Biochemist: The target is the divalent-cation tolerance protein CutA from Hyphomicrobiaceae.

Target sequence: MTSQAEFVLVYTTAPELGVAEAIGVQLVEEGLAACVNVLPGMRSIYSWQGEVQRDDEVVALIKTRSALSDRVIDRIEELHPYDVPAAFVISTSGGSIEFLKWVGEQTGGAA

Starting nanobody, numbered sequentially along the chain: EVQLVESGGGVVQPGGSLRLSCVASRIGYSLKWMAWYRQTPGNQRDWLATITKDDMPYYADSVKGRFTVSRDNAKNTVYLQMNSLRPEDTALYYCRDITDKYWGQGTLVTVSS

This is the structural model for those sequences.
Amino acid sequence: MTSQAEFVLVYTTAPELGVAEAIGVQLVEEGLAACVNVLPGMRSIYSWQGEVQRDDEVVALIKTRSALSDRVIDRIEELHPYDVPAAFVISTSGGSIEFLKWVGEQTGGAA
Amino acid sequence: EVQLVESGGGVVQPGGSLRLSCVASRIGYSLKWMAWYRQTPGNQRDWLATITKDDMPYYADSVKGRFTVSRDNAKNTVYLQMNSLRPEDTALYYCRDITDKYWGQGTLVTVSS
Repeated sequence: MTSQAEFVLVYTTAPELGVAEAIGVQLVEEGLAACVNVLPGMRSIYSWQGEVQRDDEVVALIKTRSALSDRVIDRIEELHPYDVPAAFVISTSGGSIEFLKWVGEQTGGAA
Repeated sequence: EVQLVESGGGVVQPGGSLRLSCVASRIGYSLKWMAWYRQTPGNQRDWLATITKDDMPYYADSVKGRFTVSRDNAKNTVYLQMNSLRPEDTALYYCRDITDKYWGQGTLVTVSS
């Protein structure tokens, strides 16, 4: 199995749809992501200054090569309207051979 | 604490053009990520366009090619140029400060023959 740990999802969130789309388009155009799924309708629940906060936000799932994950996170931090955006890497344990080959091709790797 | 004030709305015929402006009040305030939304009665606000802190524009499919977002940082102003207006563009148009989460009061656009 050669697909494990070679490909990842980078998870990030955005305050609004337009932010997630902007980040997604940029990452794809720069070849840092093969695909970005933008999922609106997320409720963010967290504690701030002793009070529970509820925000409507958007999830972005970024499909890329593991080797690019640090660059993707750096690029998200440069683009994102938040000073400290949520961004972390989700490892894969495998995937469709043809799909993963396509991900490699879109991100500047011949695999 | 920061007020966003939209202007430039009005009544136009189908196929016409309008330019909306959104001015941020407060000396020393800097516009970063900004957006335009619109709303019809009984519906949620619809995203139209975003301009990043680096002046890169992004658009919803429904307005791509017809609307242009831009800004003038020296005037603390964001613009929405609306061309080829259609009756379905009739709405209340809002300026949005994404970074600091402010809304403007809205400016009404009516497209009607």

The structures here are modeled, so every effect on binding is a prediction rather than a measurement.

What does M56F do in the nanobody's CDR2?

Structural biologist: It is disfavored by the calculation. M56 only grazes the target's Q26, and phenylalanine finds no lasting contact. The binder's T50 also loses its contact with target G18, so the rigid ring may disturb the fit nearby. The starting design remains the baseline.

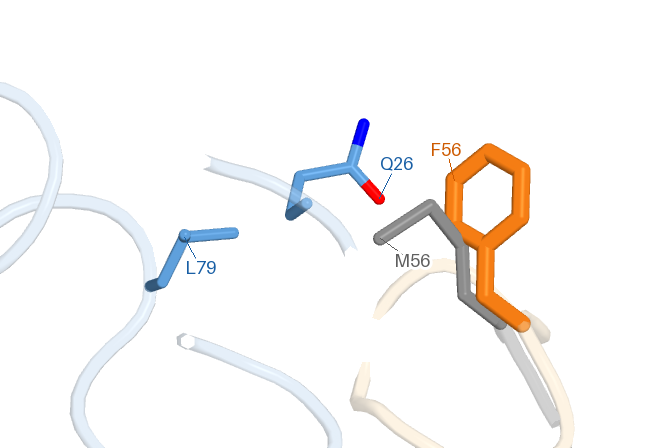
M56F near target Q26 and L79, with the old side chain in gray, the new one in orange and target residues in blue. Here and below, any dashes link polar atoms that lie close in one sampled model; some don't hold up in repeat predictions, and the text doesn't count them.

Biochemist: And Y58F, in the same loop?

Structural biologist: The calculation is essentially indifferent. Y58 lies against A22 and V25 on a target helix and hydrogen-bonds to Q26. Phenylalanine loses that bond but rests against all of these residues, which suggests the hydroxyl is dispensable. The baseline keeps Y58.

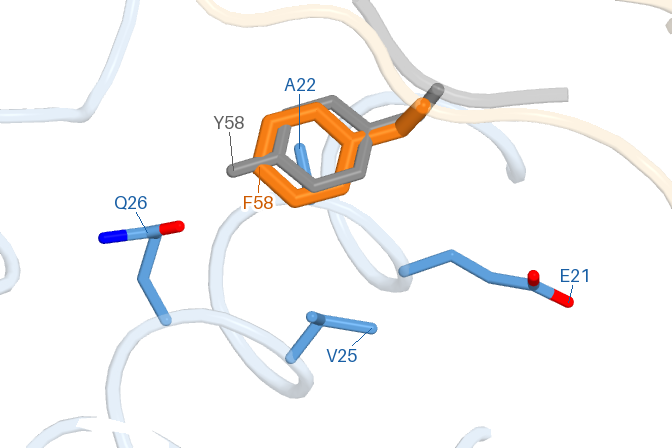
Y58F beside target E21, A22, V25 and Q26.

Biochemist: How does R96G in CDR3 fare?

Structural biologist: It is expected to be a much weaker binder. R96 lies along E16, in a target loop, and forms a salt bridge with it. Glycine has neither the charge nor the reach, and the variant has no reliable modeled placement on the target. The charge pair is probably an anchor, though glycine may also loosen the loop. R96 stays.

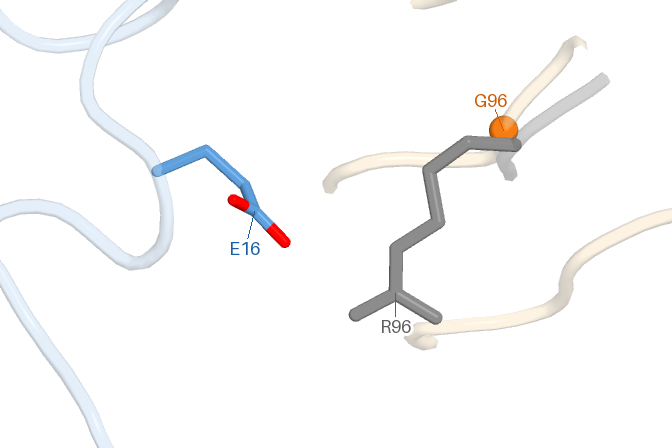
R96G with target E16.

Biochemist: What about T99V, further along CDR3?

Structural biologist: Predicted binding is about the same. T99 brushes the target's loop residue P81, and valine, similar in shape but nonpolar, settles against it. That extra contact apparently adds little, so the baseline is unchanged.

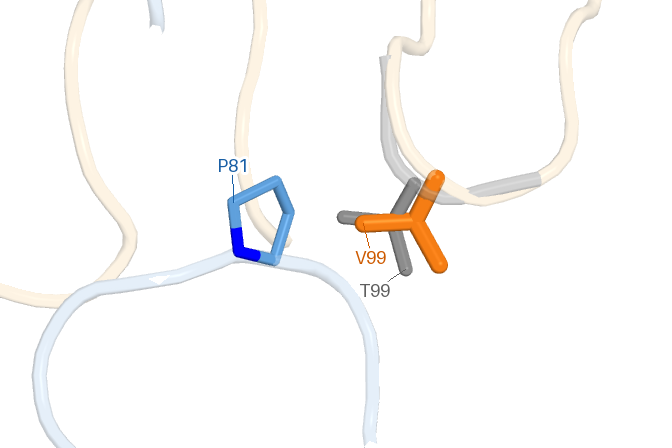
T99V next to target P81.

Biochemist: And T99N at that position?

Structural biologist: This substitution is favored by the calculation. Where threonine hardly reaches the target, asparagine sits against P81 and hydrogen-bonds to its backbone. Since valine's contact alone brings no gain, the hydrogen bond is the likely benefit. T99N enters the baseline.

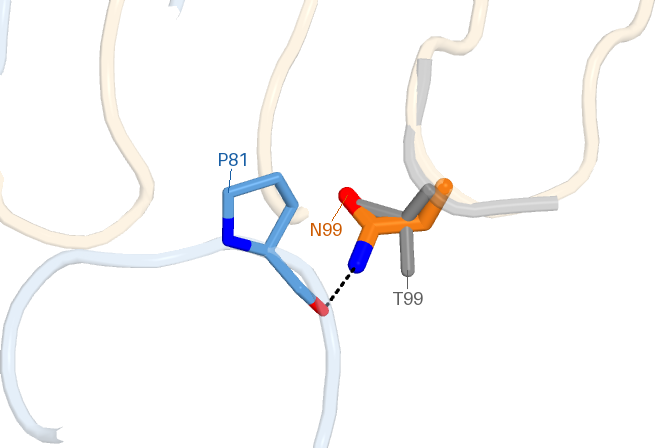
T99N next to target P81.

Biochemist: What happens with W33M in CDR1?

Structural biologist: The calculation strongly disfavors it. W33 spans the target's V19, A22, L79 and P81 and hydrogen-bonds to the L79 backbone. Methionine is hydrophobic but lacks the broad ring and its NH donor, which may be why no convincing complex emerges. We keep W33.

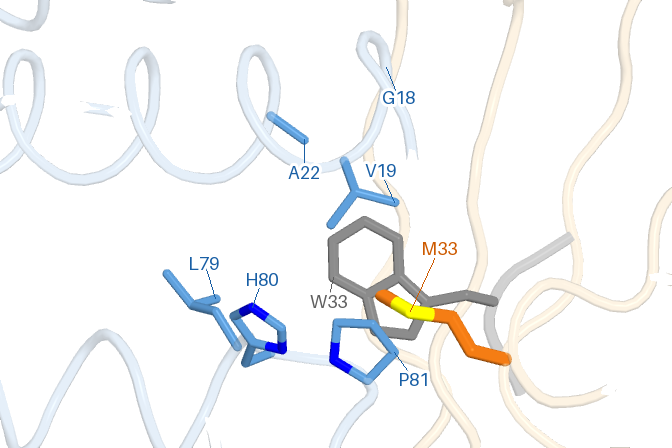
W33M among target G18, V19, A22, L79, H80 and P81.

Biochemist: How does Y58R compare with the baseline?

Structural biologist: A far weaker binder is expected. Tyrosine covers the target's A22 and V25 and bonds to Q26, whereas with arginine the docking is too uncertain to assign contacts. A long, charged side chain plausibly suits this largely nonpolar helix face poorly. The substitution is dropped.

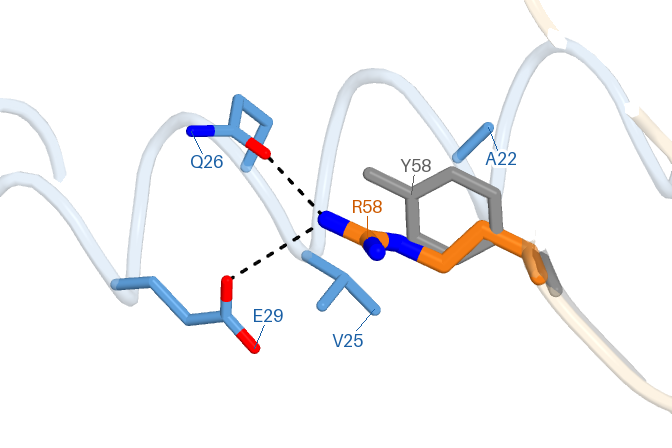
Y58R near target A22, V25, Q26 and E29.

Biochemist: What does the next step, W33L, give?

Structural biologist: It is heavily disfavored by the calculation, and the model cannot place the nanobody with any certainty. Leucine is too small to cover the target surface from V19 to P81 as tryptophan does, and its side chain cannot bond to the L79 backbone. Hydrophobicity alone seems insufficient, and W33 remains.

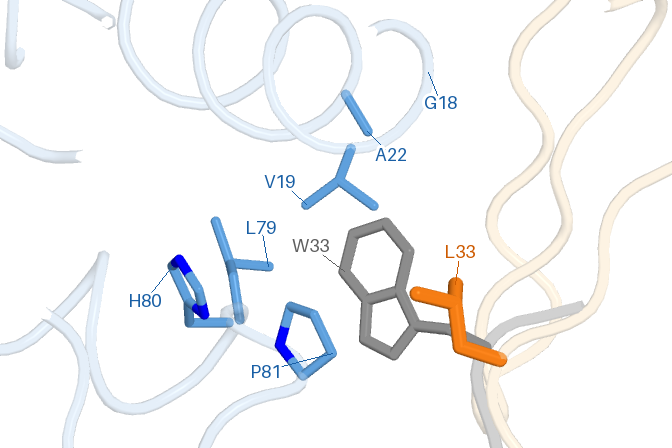
W33L laid onto the earlier design's pose, with target G18, V19, A22, L79, H80 and P81.

Biochemist: Back in CDR2, what about K53P?

Structural biologist: That variant is expected to be a stronger binder. In the baseline, K53 hydrogen-bonds to the backbone of target E78, L79 and H80, while proline makes no persistent contact, so the contacts do not explain the gain. Proline restricts the backbone and might hold CDR2 in a useful shape, but that is conjecture. K53P joins T99N in the baseline.

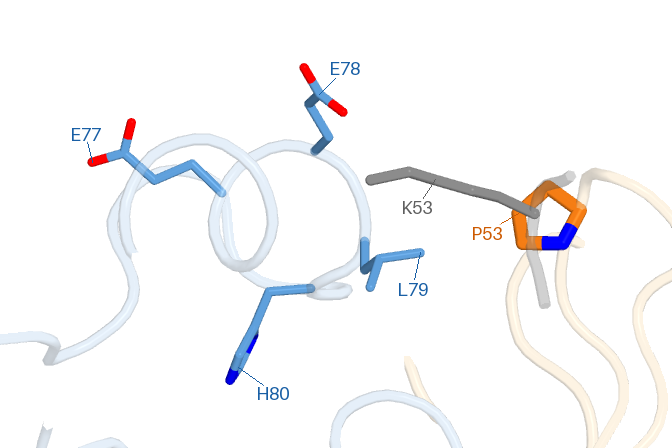
K53P near target E77, E78, L79 and H80.

Biochemist: On that background, what does Y58L do?

Structural biologist: The calculation disfavors it by a wide margin. Tyrosine contacts the target's A22, V25 and Q26, with a hydrogen bond to Q26. Leucine keeps A22, gives up the rest and meets E21, while the binder's M56 picks up A22 and Q26. Leucine's shape may fit the helix awkwardly, though these shifts do not clearly account for so large a drop. We retain Y58.

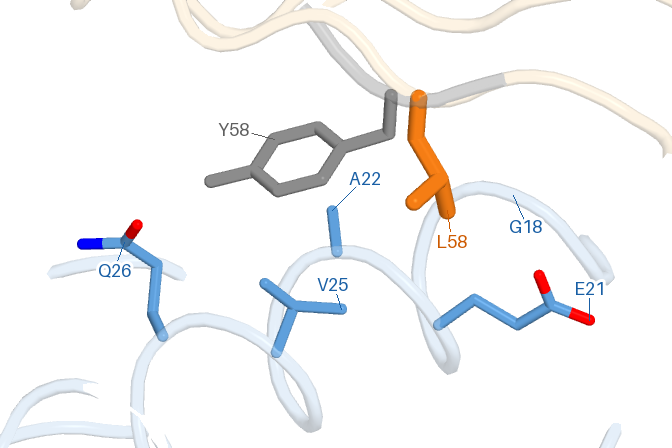
Y58L beside target G18, E21, A22, V25 and Q26.

Biochemist: And W33N, with a polar side chain?

Structural biologist: Expect a much weaker binder, again without a trustworthy modeled complex. Asparagine can donate a hydrogen bond, but it is short and cannot replace the ring's cover over target V19, A22, L79 and P81. Taken with methionine and leucine, this suggests the site needs tryptophan's broad surface, perhaps together with its donor. The baseline holds.

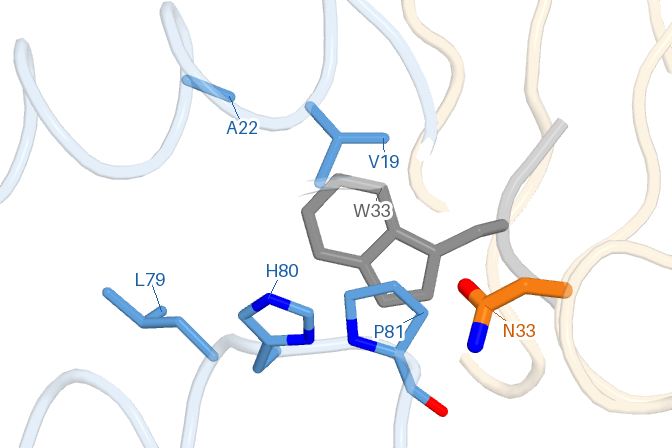
W33N among target V19, A22, L79, H80 and P81.

Biochemist: What comes of N99P in CDR3?

Structural biologist: It is disfavored by the calculation. The hydrogen bond from N99 to the target's P81 backbone disappears, leaving only a glancing contact. Proline has no donor to offer and may also bend CDR3 unhelpfully. N99 is kept.

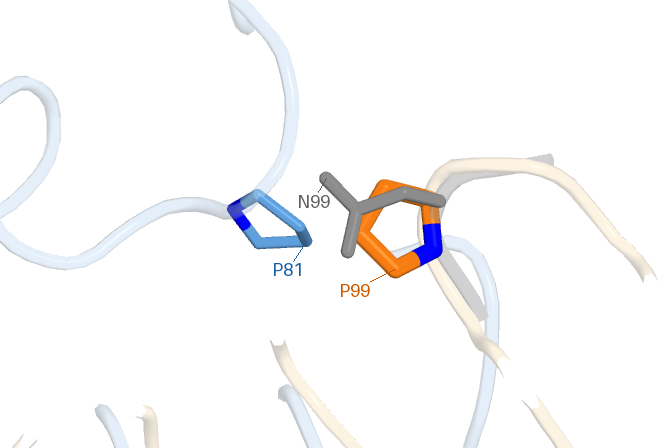
N99P next to target P81.

Biochemist: And N99D?

Structural biologist: A weaker binder is expected. Aspartate is nearly the same shape as asparagine, yet it loses the hydrogen bond and only skims target P81. Its carboxylate cannot donate to a backbone carbonyl, which points to asparagine's amide NH2 as the useful group, although the added charge could also matter. The baseline still has N99.

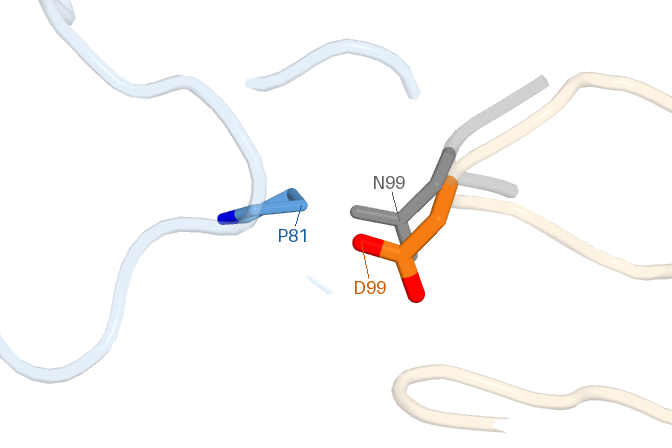
N99D next to target P81.

Biochemist: What is the result for Y58V?

Structural biologist: The calculation favors it. Valine gives up tyrosine's contacts with target V25 and Q26, including the hydrogen bond, and nestles against G18 and A22. The binder's M56 also gains contact with A22, but it does so with leucine too, so that alone cannot explain the result. Glycine and alanine leave a low patch on the helix, which compact valine may fit better than the longer leucine, while the aromatic rings find an alternative fit toward V25. Y58V goes into the baseline.

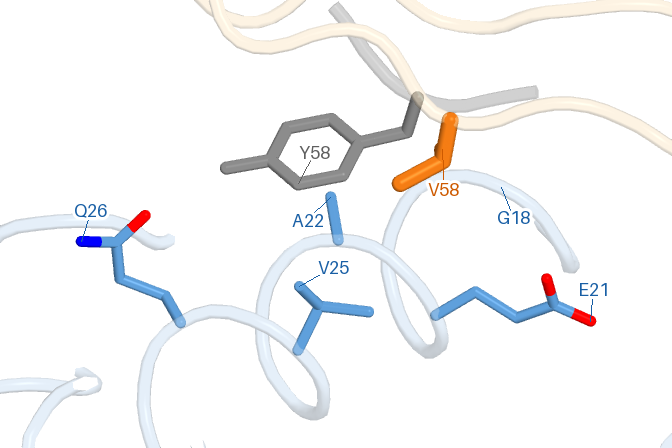
Y58V beside target G18, E21, A22, V25 and Q26.

Biochemist: How about D100N in CDR3?

Structural biologist: It is neither favored nor disfavored by the calculation. Aspartate and asparagine both lack any sustained contact with the target here, which is consistent with the charge mattering little. D100 stays.

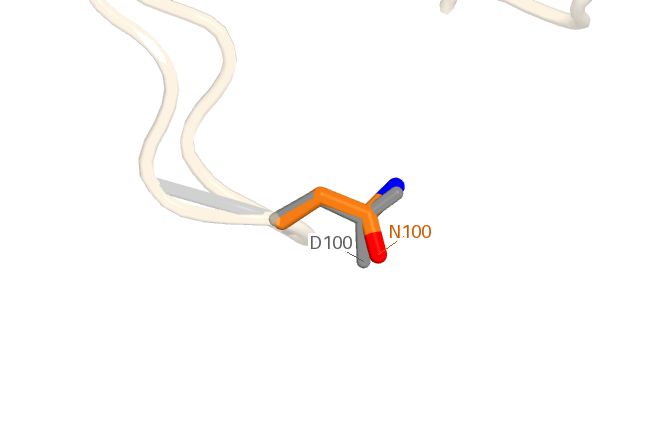
D100N, with no target residue close enough to be drawn.

Biochemist: And I98R, in the same loop?

Structural biologist: It is expected to be a far weaker binder. I98 fits against the target's E16, V19 and P81, and with arginine the model settles on no dependable arrangement. Although E16 is acidic, it already pairs with the binder's R96. Another long cation probably crowds that pair and sacrifices nonpolar contact with V19 and P81. I98 is retained.

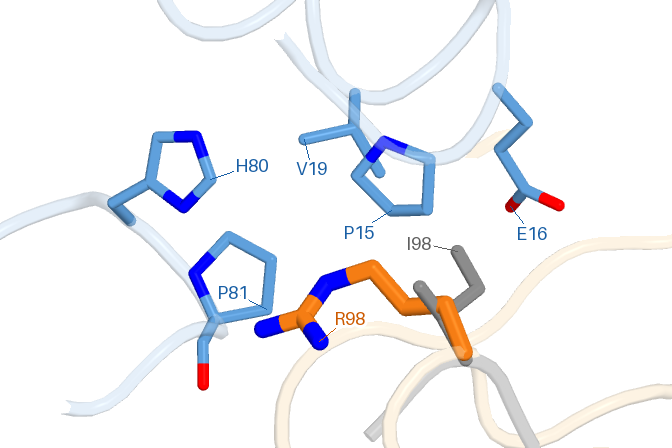
I98R among target P15, E16, V19, H80 and P81.

Biochemist: Which design comes out best overall?

Structural biologist: The one carrying K53P, Y58V and T99N. It is expected to be a much stronger binder than the starting nanobody, and its interface is modeled with confidence.

Final sequence: EVQLVESGGGVVQPGGSLRLSCVASRIGYSLKWMAWYRQTPGNQRDWLATITPDDMPVYADSVKGRFTVSRDNAKNTVYLQMNSLRPEDTALYYCRDINDKYWGQGTLVTVSS

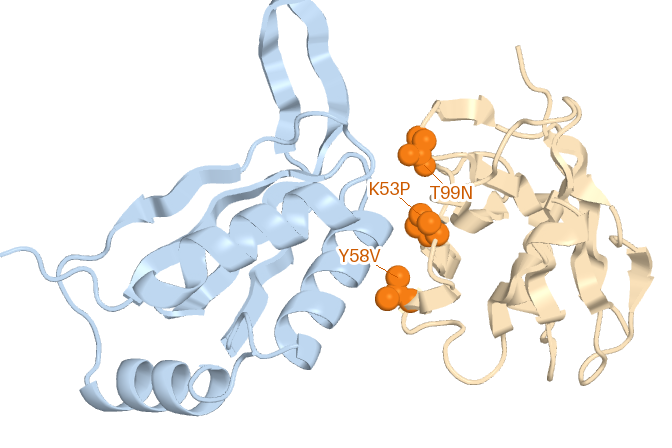
The whole final complex, with the target in pale blue, the binder in pale orange and the side chains that differ from the start as orange spheres.

Biochemist: So what does this target want from a binder?

Structural biologist: The predictions favor nonpolar cover over the helix bearing G18, V19 and A22 and over nearby L79 and P81, with well-placed polar partners. On the binder, that means tryptophan at 33 to span the patch and bond to the L79 backbone, arginine at 96 to pair with E16, and isoleucine at 98 against V19 and P81. Asparagine at 99 supplies a hydrogen bond to the P81 backbone.

In CDR2, they favor compact valine at 58 against G18 and A22, methionine over phenylalanine at 56, and proline at 53, for reasons the contacts leave open. The binder's Y37 bonds to E16, W47 lies against L17, G18 and E21, and T50 meets G18, though no step tests those positions.

The calculations argue against shrinking W33, stripping away R96, putting arginine at 58 or 98, and placing proline or aspartate at 99. They also disfavor leucine at 58, where shape appears to matter more than hydrophobicity alone.